# Side-chain swaps in a minibinder against an Enterococcus DeoR family transcriptional regulator

Target sequence: MIENYIEKEIMRQVKLTEYLYECKKLVISDVAKRLDVSFNTIKRDFDRLVFQLEDYIVSYEITKTHMTVWFDTIYTRYDLIKQIYSYSKFLNVCLLYLTDETNYLTIVENEFVSVTKAFQLKKMLNNIL

Starting binder sequence: MRISRSNLRVLVNYLAENAIRAAASSGASSAEIARMIELLPKLFKAFADDDDDRRRRRRRRRR

Predicted complex (target, then binder):
């Protein structure tokens, strides 16, 4: 499952974005419990999320107990989640493999190895070349 | 945390859109772009197969 290879903080921030999109206002302690992380981790995630989604947010508020985001209504849930995924180094390497027709497309198409093995092959190719 | 079905669709579309955009800006032909779109299901299958292989290797080592 590809989600097991994506950075845990990226997957958590996607989930936090989904919660905020659906509910607008969240109790921080409830989110921390649901996502099985500390209260401070959720606060750091919120700070990162509002930075990453700056162009999609009309306003936001965070208190000791609650966080609230008003997203610009012209953007869909897809637009927001896509933006969070753009910060994943793992997914950016996957895109490199999908778009490099010289080395990585040949490896993926002909052998179709795991992305973990594709990373190992990238290291080996860099050492050889 | 498990990915939802709707979020998995977003992830697939994100990869497809960005791969197509990158190939188009590098001058890839429509045939090359079509081949790249066909690689996406194989990529997701490879992740699933690798995950299964890792579980099988761990079971062998414990014996």
């Amino acid at each position: 499952m590809i989600e097991n290879y994506i950075e845990k903080e990226i997957m958590r921030q996607v989930k936090l974005t989904e919660y905020l999109y659906e509910c607008k206002k969240l109790v921080i302690s409830d989110v921390a419990k649901r996502l099985d992380v500390s209260f401070n981790t959720i606060k750091r995630d919120f700070d990162r999320l509002v930075f990453q989604l700056e162009d999609y947010i009309v306003s936001y508020e965070i208190t000791k107990t609650h966080m609230t985001v008003w997203f610009d209504t012209i953007y869909t849930r897809y637009d927001l989640i896509k933006q969070i995924y753009s910060y994943s180094k793992f997914l950016n390497v996957c895109l490199l493999y999908l778009t490099d027709e010289t080395n990585y497309l040949t490896i993926v198409e002909n052998e179709f190895v795991s992305v973990t093995k594709a990373f190992q092959l990238k290291k080996m190719l860099n050492n050889i070349l | 945390m498990r990915i939802s079905r709707s979020n998995l669709r977003v992830l697939v579309n994100y990869l497809a859109e960005n791969a197509i955009r990158a190939a188009a800006s590098s001058g890839a032909s429509s045939a090359e772009i079509a081949r790249m779109i066909e690689l996406l299901p194989k990529l997701f299958k490879a992740f699933a197969d690798d995950d299964d292989d890792r579980r099988r290797r761990r079971r062998r080592r414990r014996r």

The site on this DeoR family regulator is mostly helical. Helix 1 of the 63-residue binder lies along target Tyr78, Lys82, Tyr85, Leu91 and Leu95. Helix 2 meets target Leu98 and Ile2, and the binder's N-terminal loop rests near target Met11 and Lys15. Nothing here is measured: all structures and effects on binding are a model's predictions. Each mutant is built from and compared with the baseline, the best design up to that point.

## Helix 2 and the nonpolar face of helix 1

The L39R mutant is predicted to bind much more tightly than the starting design. In helix 2, binder Leu39 rests against target Leu98. Arginine keeps that contact, reaches target Tyr97 and hydrogen-bonds to the Leu98 backbone, while binder Leu43 settles against target Ile2, Cys94 and Tyr97. Arginine probably suits this spot because its aliphatic stem can pack while its tip donates a hydrogen bond. This mutant becomes the baseline.

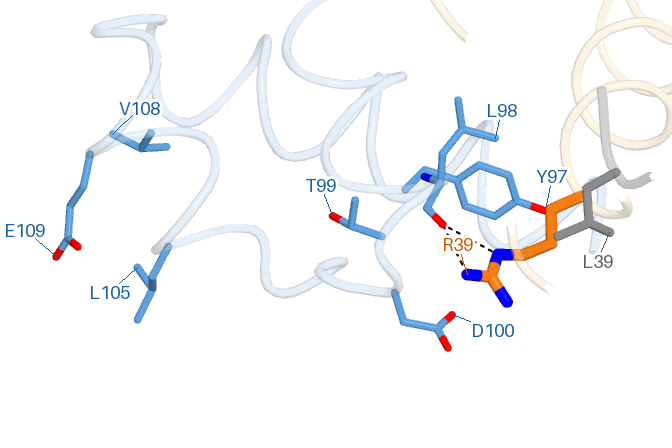
L39R, with the old side chain in gray, the new one in orange and target residues, including Tyr97, Leu98 and Asp100, in blue. These views use one predicted model apiece and draw its polar contacts as dashes; a bond that most other predictions lack is treated as absent in the text.

With L11W/L15M in helix 1, predicted affinity is much lower. Binder Leu11 ordinarily touches target Ile6, Tyr85 and Leu91, and binder Leu15 touches target Leu95. The mutant cannot be placed reliably on the target, so its contacts are unknown. The bulky indole may crowd the interface, but the two swaps are not separated.

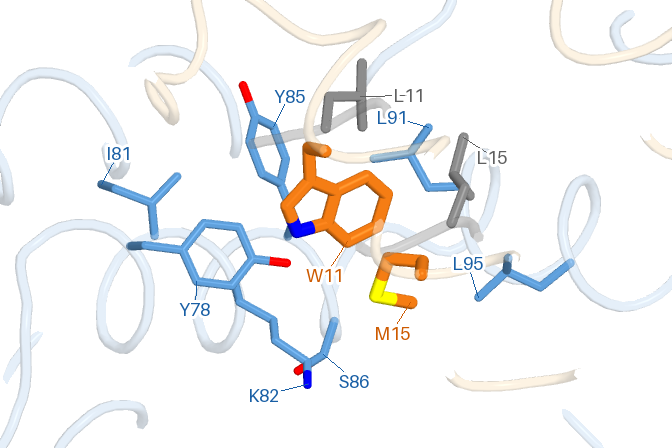
L11W/L15M beside target Tyr85, Leu91 and Leu95.

Computed binding goes down sharply for R2A/L11R/R39Y, and no dependable complex emerges. Binder Arg2 only grazes target Lys15 in the baseline, so the other swaps are likelier causes. One brings a charge to the nonpolar surface of target Tyr85 and Leu91, and the other removes the arginine bonded to the target Leu98 backbone.

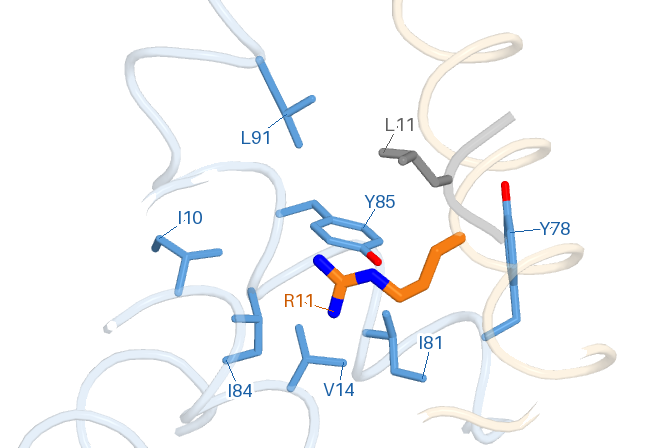
L11R, laid onto the baseline's pose, with target Val14, Ile81, Tyr85 and Leu91.

## The N-terminal loop and helix 1

For M1L/A22R, predicted affinity is higher, and both swaps are kept. Binder Leu1 covers the same target residues as methionine: Met11, Arg12 and Lys15. Toward the far end of helix 1, Ala22 scarcely reaches target Thr99, whereas arginine lies against both Thr99 and Leu95. Binder Tyr14 also gains a hydrogen bond to target Asn92. The longer reach at position 22 is a plausible cause, though neither swap is tested alone.

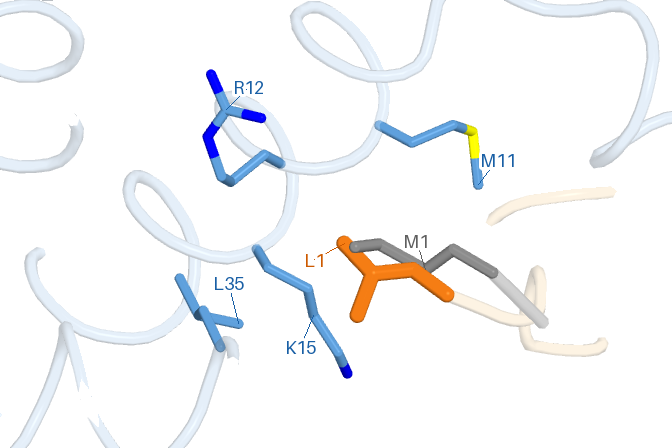
M1L near target Met11, Arg12 and Lys15.

The V10I mutant is predicted to bind more tightly and becomes the baseline. In helix 1, Val10 sits against target Tyr78, Ile81 and Tyr85. Isoleucine retains these neighbors and adds target Lys82. Its extra carbon seems to fill the space better, even though some nearby contacts, such as that of binder Asn13 with target Tyr78, are lost.

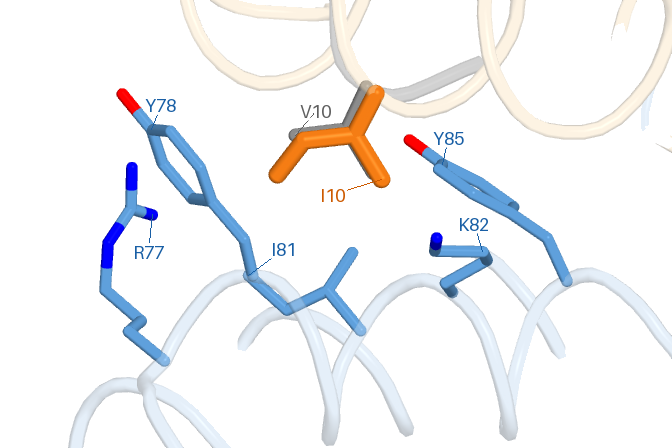
V10I among target Tyr78, Ile81, Lys82 and Tyr85.

## Around target Leu95 and Leu98

With L40N in helix 2, computed binding goes down. Both side chains touch target Leu98, but the binder shifts, losing the hydrogen bonds from its Asn7 to target Arg77 and from its Tyr14 to target Asn92. A polar amide is probably a poorer partner for Leu98, and new packing along helix 1 does not appear to compensate.

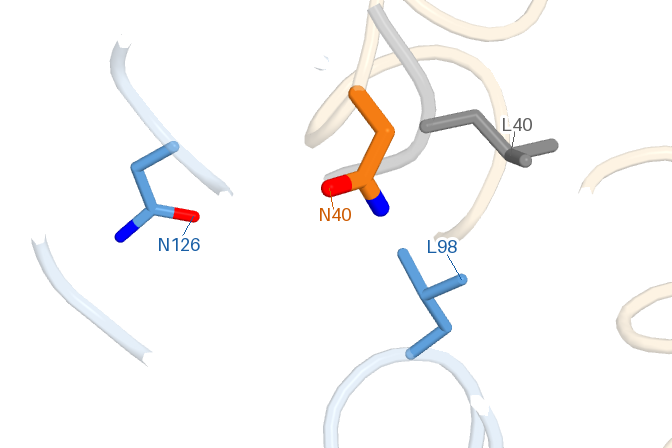
L40N with target Leu98 and Asn126.

M36A/E38R/R58Q leaves predicted affinity about the same and is not adopted. Binder position 36 only brushes target Leu98 as either residue, position 38 has no lasting contact with either charge, and the swap in helix 3 removes just a glancing touch on target Asn127. These side chains appear peripheral in this baseline.

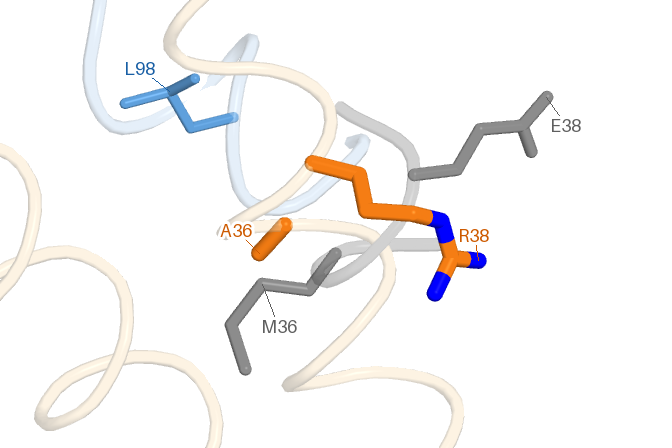
M36A/E38R near target Leu98.

The L15D mutant is predicted to bind far more weakly. Binder Leu15 nestles against target Cys94 and Leu95, and with aspartate there the binder has no well-defined position. Burying a carboxylate against this nonpolar patch would strip away its water without supplying a partner, which likely explains the loss.

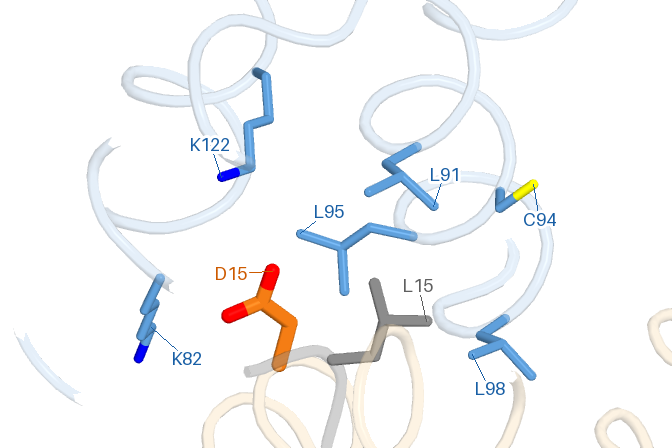
L15D facing target Leu91, Cys94, Leu95 and Leu98.

## The center and flanks of the helical interface

Predicted affinity is much lower for S6N/L11F/M36A. In the baseline, binder Ser6 hydrogen-bonds to target Arg77 and binder Leu11 lies against target Tyr85 and Leu91; the mutant gives no trustworthy arrangement to compare. Because M36A is tolerated in an earlier combination, suspicion falls on the helix 1 swaps.

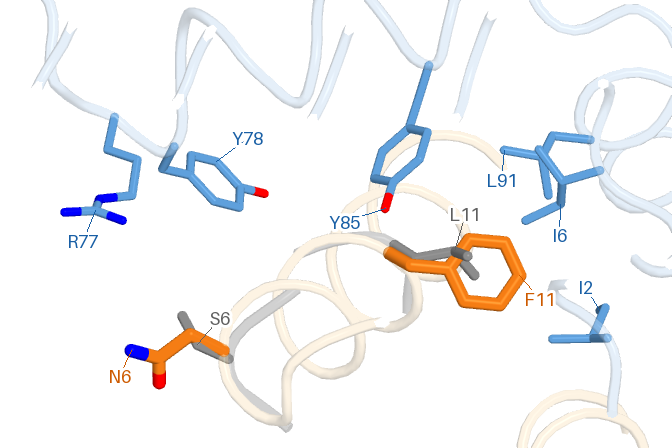
S6N/L11F with target Arg77, Tyr85 and Leu91.

R22K/L40A/R58Q is predicted to bind more weakly. Binder Lys22 still touches target Thr99 but lacks the salt bridge that arginine makes to target Glu101 in this baseline. Binder Ala40 hardly reaches target Leu98, and Gln58 again has no stable contact. The missing charge pair, the reduced nonpolar packing or both could be responsible.

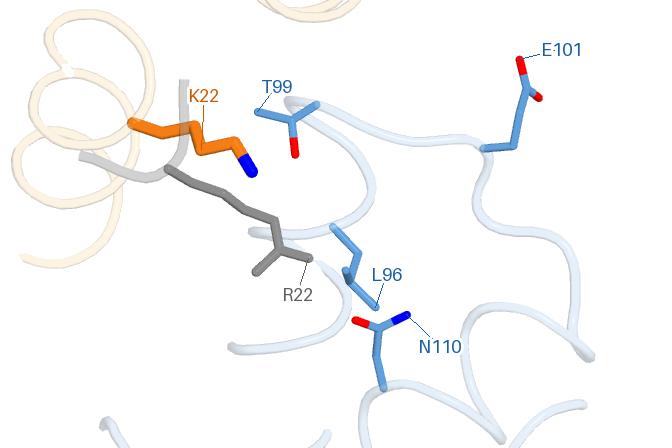
R22K near target Thr99, Glu101 and Asn110.

With E17W alone, computed binding goes down steeply. Glu17, on helix 1, forms a salt bridge with target Lys82, whereas tryptophan finds no lasting partner. Binder Arg22 also leaves target Thr99, and binder Arg35 loses its salt bridge to target Asp100. Position 17 appears to contribute through charge pairing, which a large aromatic surface cannot replace.

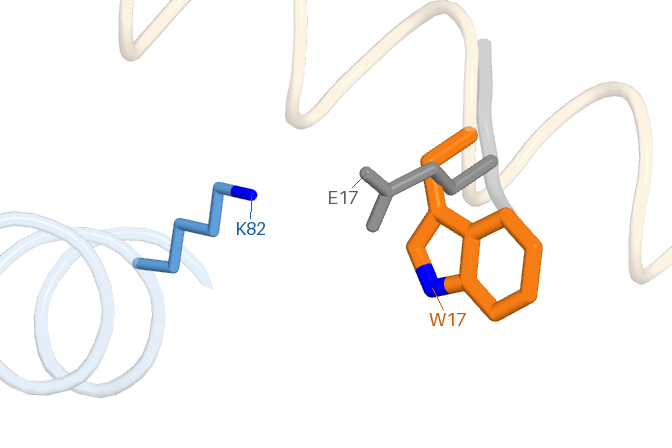
E17W beside target Lys82.

The L11S/M36R/L43Y mutant has a far lower predicted affinity, and its placement is uncertain. Serine removes most of the nonpolar side chain facing target Tyr85 and Leu91, while arginine brings a charge near target Leu98. Tyrosine adds bulk where binder Leu43 fits against target Cys94, Tyr97 and Leu98. Any of these could contribute.

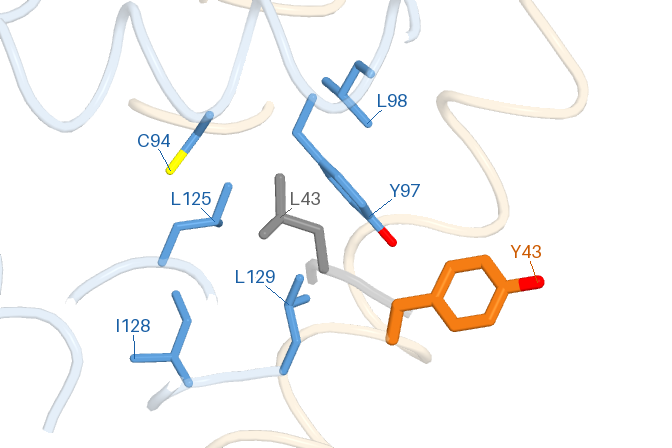
L43Y, laid onto the baseline's pose, with target Cys94, Tyr97, Leu98 and Ile128.

L11F by itself is predicted to bind much more weakly. Leucine's fit against target Tyr85 and Leu91 gives way to an unresolved binding mode, so this swap could account for the S6N/L11F/M36A result unaided. Phenylalanine is also hydrophobic, which suggests that binder position 11 selects for size and shape as well as nonpolar character.

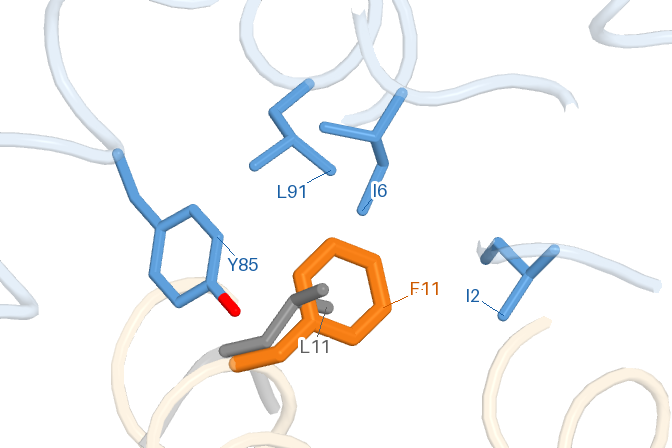
L11F among target Ile2, Ile6, Tyr85 and Leu91.

Computed binding goes up with N7Q/Y14W/A46G, and all three swaps enter the baseline. In helix 1, Gln7 keeps asparagine's hydrogen bond to target Glu18 and drops the one to Arg77. It also lies against target Val14 and bonds through its own backbone to target Tyr85. Binder Trp14 retains tyrosine's contacts with target Lys82 and Ser86, extends over Tyr85, Leu91 and Leu95, and trades a hydrogen bond to Asn92 for one to the Lys82 backbone. In helix 2, Gly46 gives up alanine's contact with target Ile128. The broad indole, with its NH donor, is an attractive explanation, but its share is not isolated.

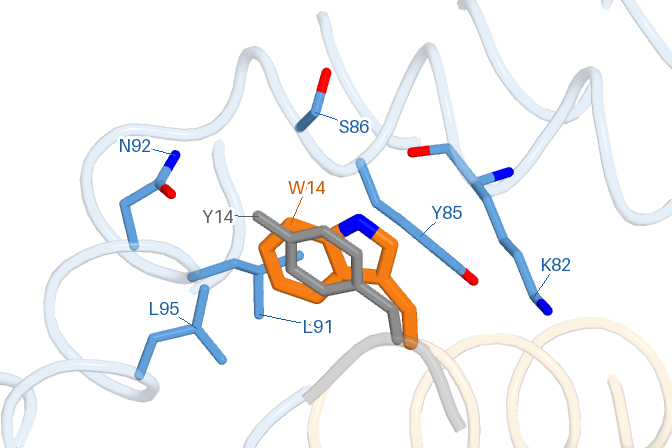
Y14W against target Lys82, Tyr85, Ser86, Leu91, Asn92 and Leu95.

## The rim of the interface

For I3T/R39M, predicted affinity is much lower. In the N-terminal loop, Thr3 keeps isoleucine's contact with target Met11 but loses both the packing and the backbone hydrogen bond with target Glu3. Binder Met39 touches only target Leu98 and cannot reproduce arginine's hydrogen bonds to the Tyr97 and Leu98 backbone. This agrees with the earlier advantage of arginine over leucine, although I3T may share the blame.

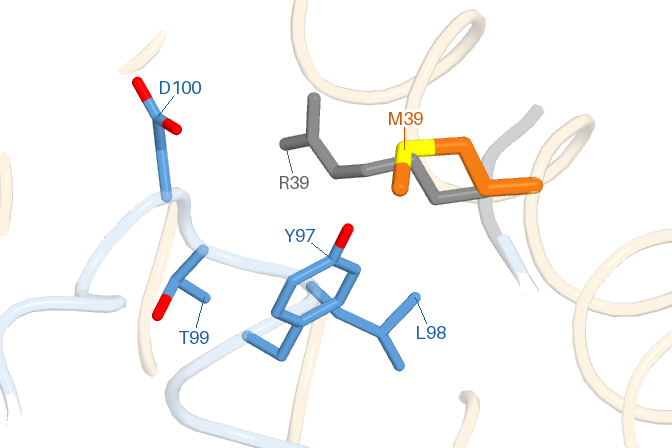
R39M with target Tyr97, Leu98, Thr99 and Asp100.

Computed binding is essentially unchanged by R2V/N13E, so the baseline stands. Binder position 2 bonds to target Lys15 through its backbone, which valine also does here. On helix 1, Glu13 turns asparagine's faint contact with target Lys82 into a salt bridge, while the bridge between binder Arg22 and target Glu101 disappears. A new charge pair need not bring a net gain.

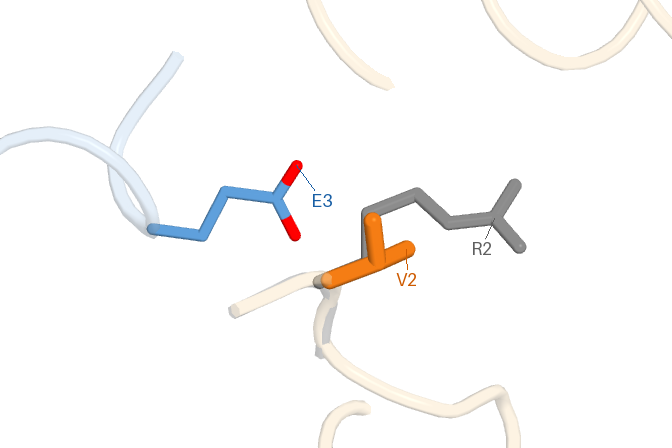
R2V, from the double mutant, near target Glu3.

R2V alone is predicted to bind about as tightly as the baseline and is not kept. Binder Val2 now only skims target Glu3, without the backbone bond to target Lys15, and binder Arg22 again loses its salt bridge. The arginine at position 2 thus seems dispensable, and comparison with the double mutant suggests that N13E adds little.

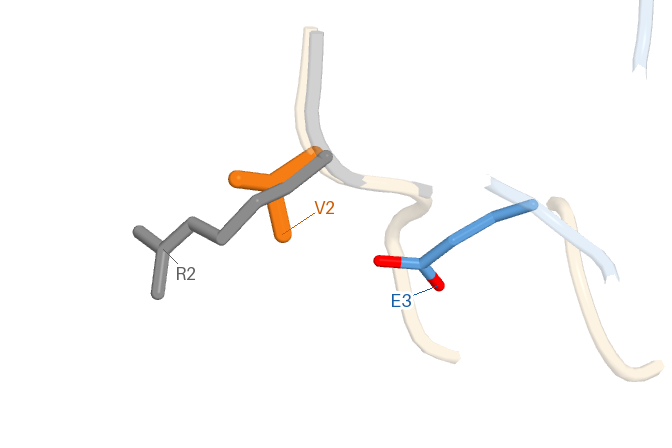
R2V as a single swap near target Glu3.

## The whole interface

The best design carries M1L/N7Q/V10I/Y14W/A22R/L39R/A46G. Its predicted affinity is much higher than that of the starting design, and its interface is modelled with confidence.

Final binder sequence: LRISRSQLRILVNWLAENAIRRAASSGASSAEIARMIERLPKLFKGFADDDDDRRRRRRRRRR

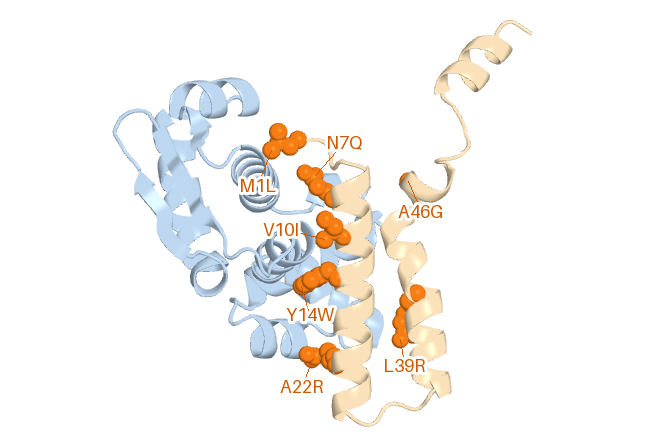
The final complex, with the target in pale blue, the binder in pale orange and side chains that differ from the start as orange spheres.

The predictions favor a closely fitted nonpolar face on binder helix 1: isoleucine at 10 against target Tyr78 and Ile81, leucine at 11 against target Tyr85 and Leu91, and leucine at 15 against target Cys94 and Leu95. On helix 2, leucines at 40 and 43 cover target Leu98. Around this core, they favor polar side chains with specific partners, notably binder Glu17 for target Lys82 and binder Arg39 for the backbone of target Tyr97 and Leu98. Binder Gln7, Trp14 and Arg22 have support only in combination with other swaps, while positions 2, 13, 36, 38 and 58 appear tolerant of at least some change.

The predictions argue against aspartate at binder position 15, asparagine at 40 and tryptophan at 17, and against giving up the hydrogen bonding at 39. Leu11 is best left in place: every mutant that replaces it, whether with an aromatic, charged or small polar residue, is predicted to bind far more weakly, although only phenylalanine is tested alone.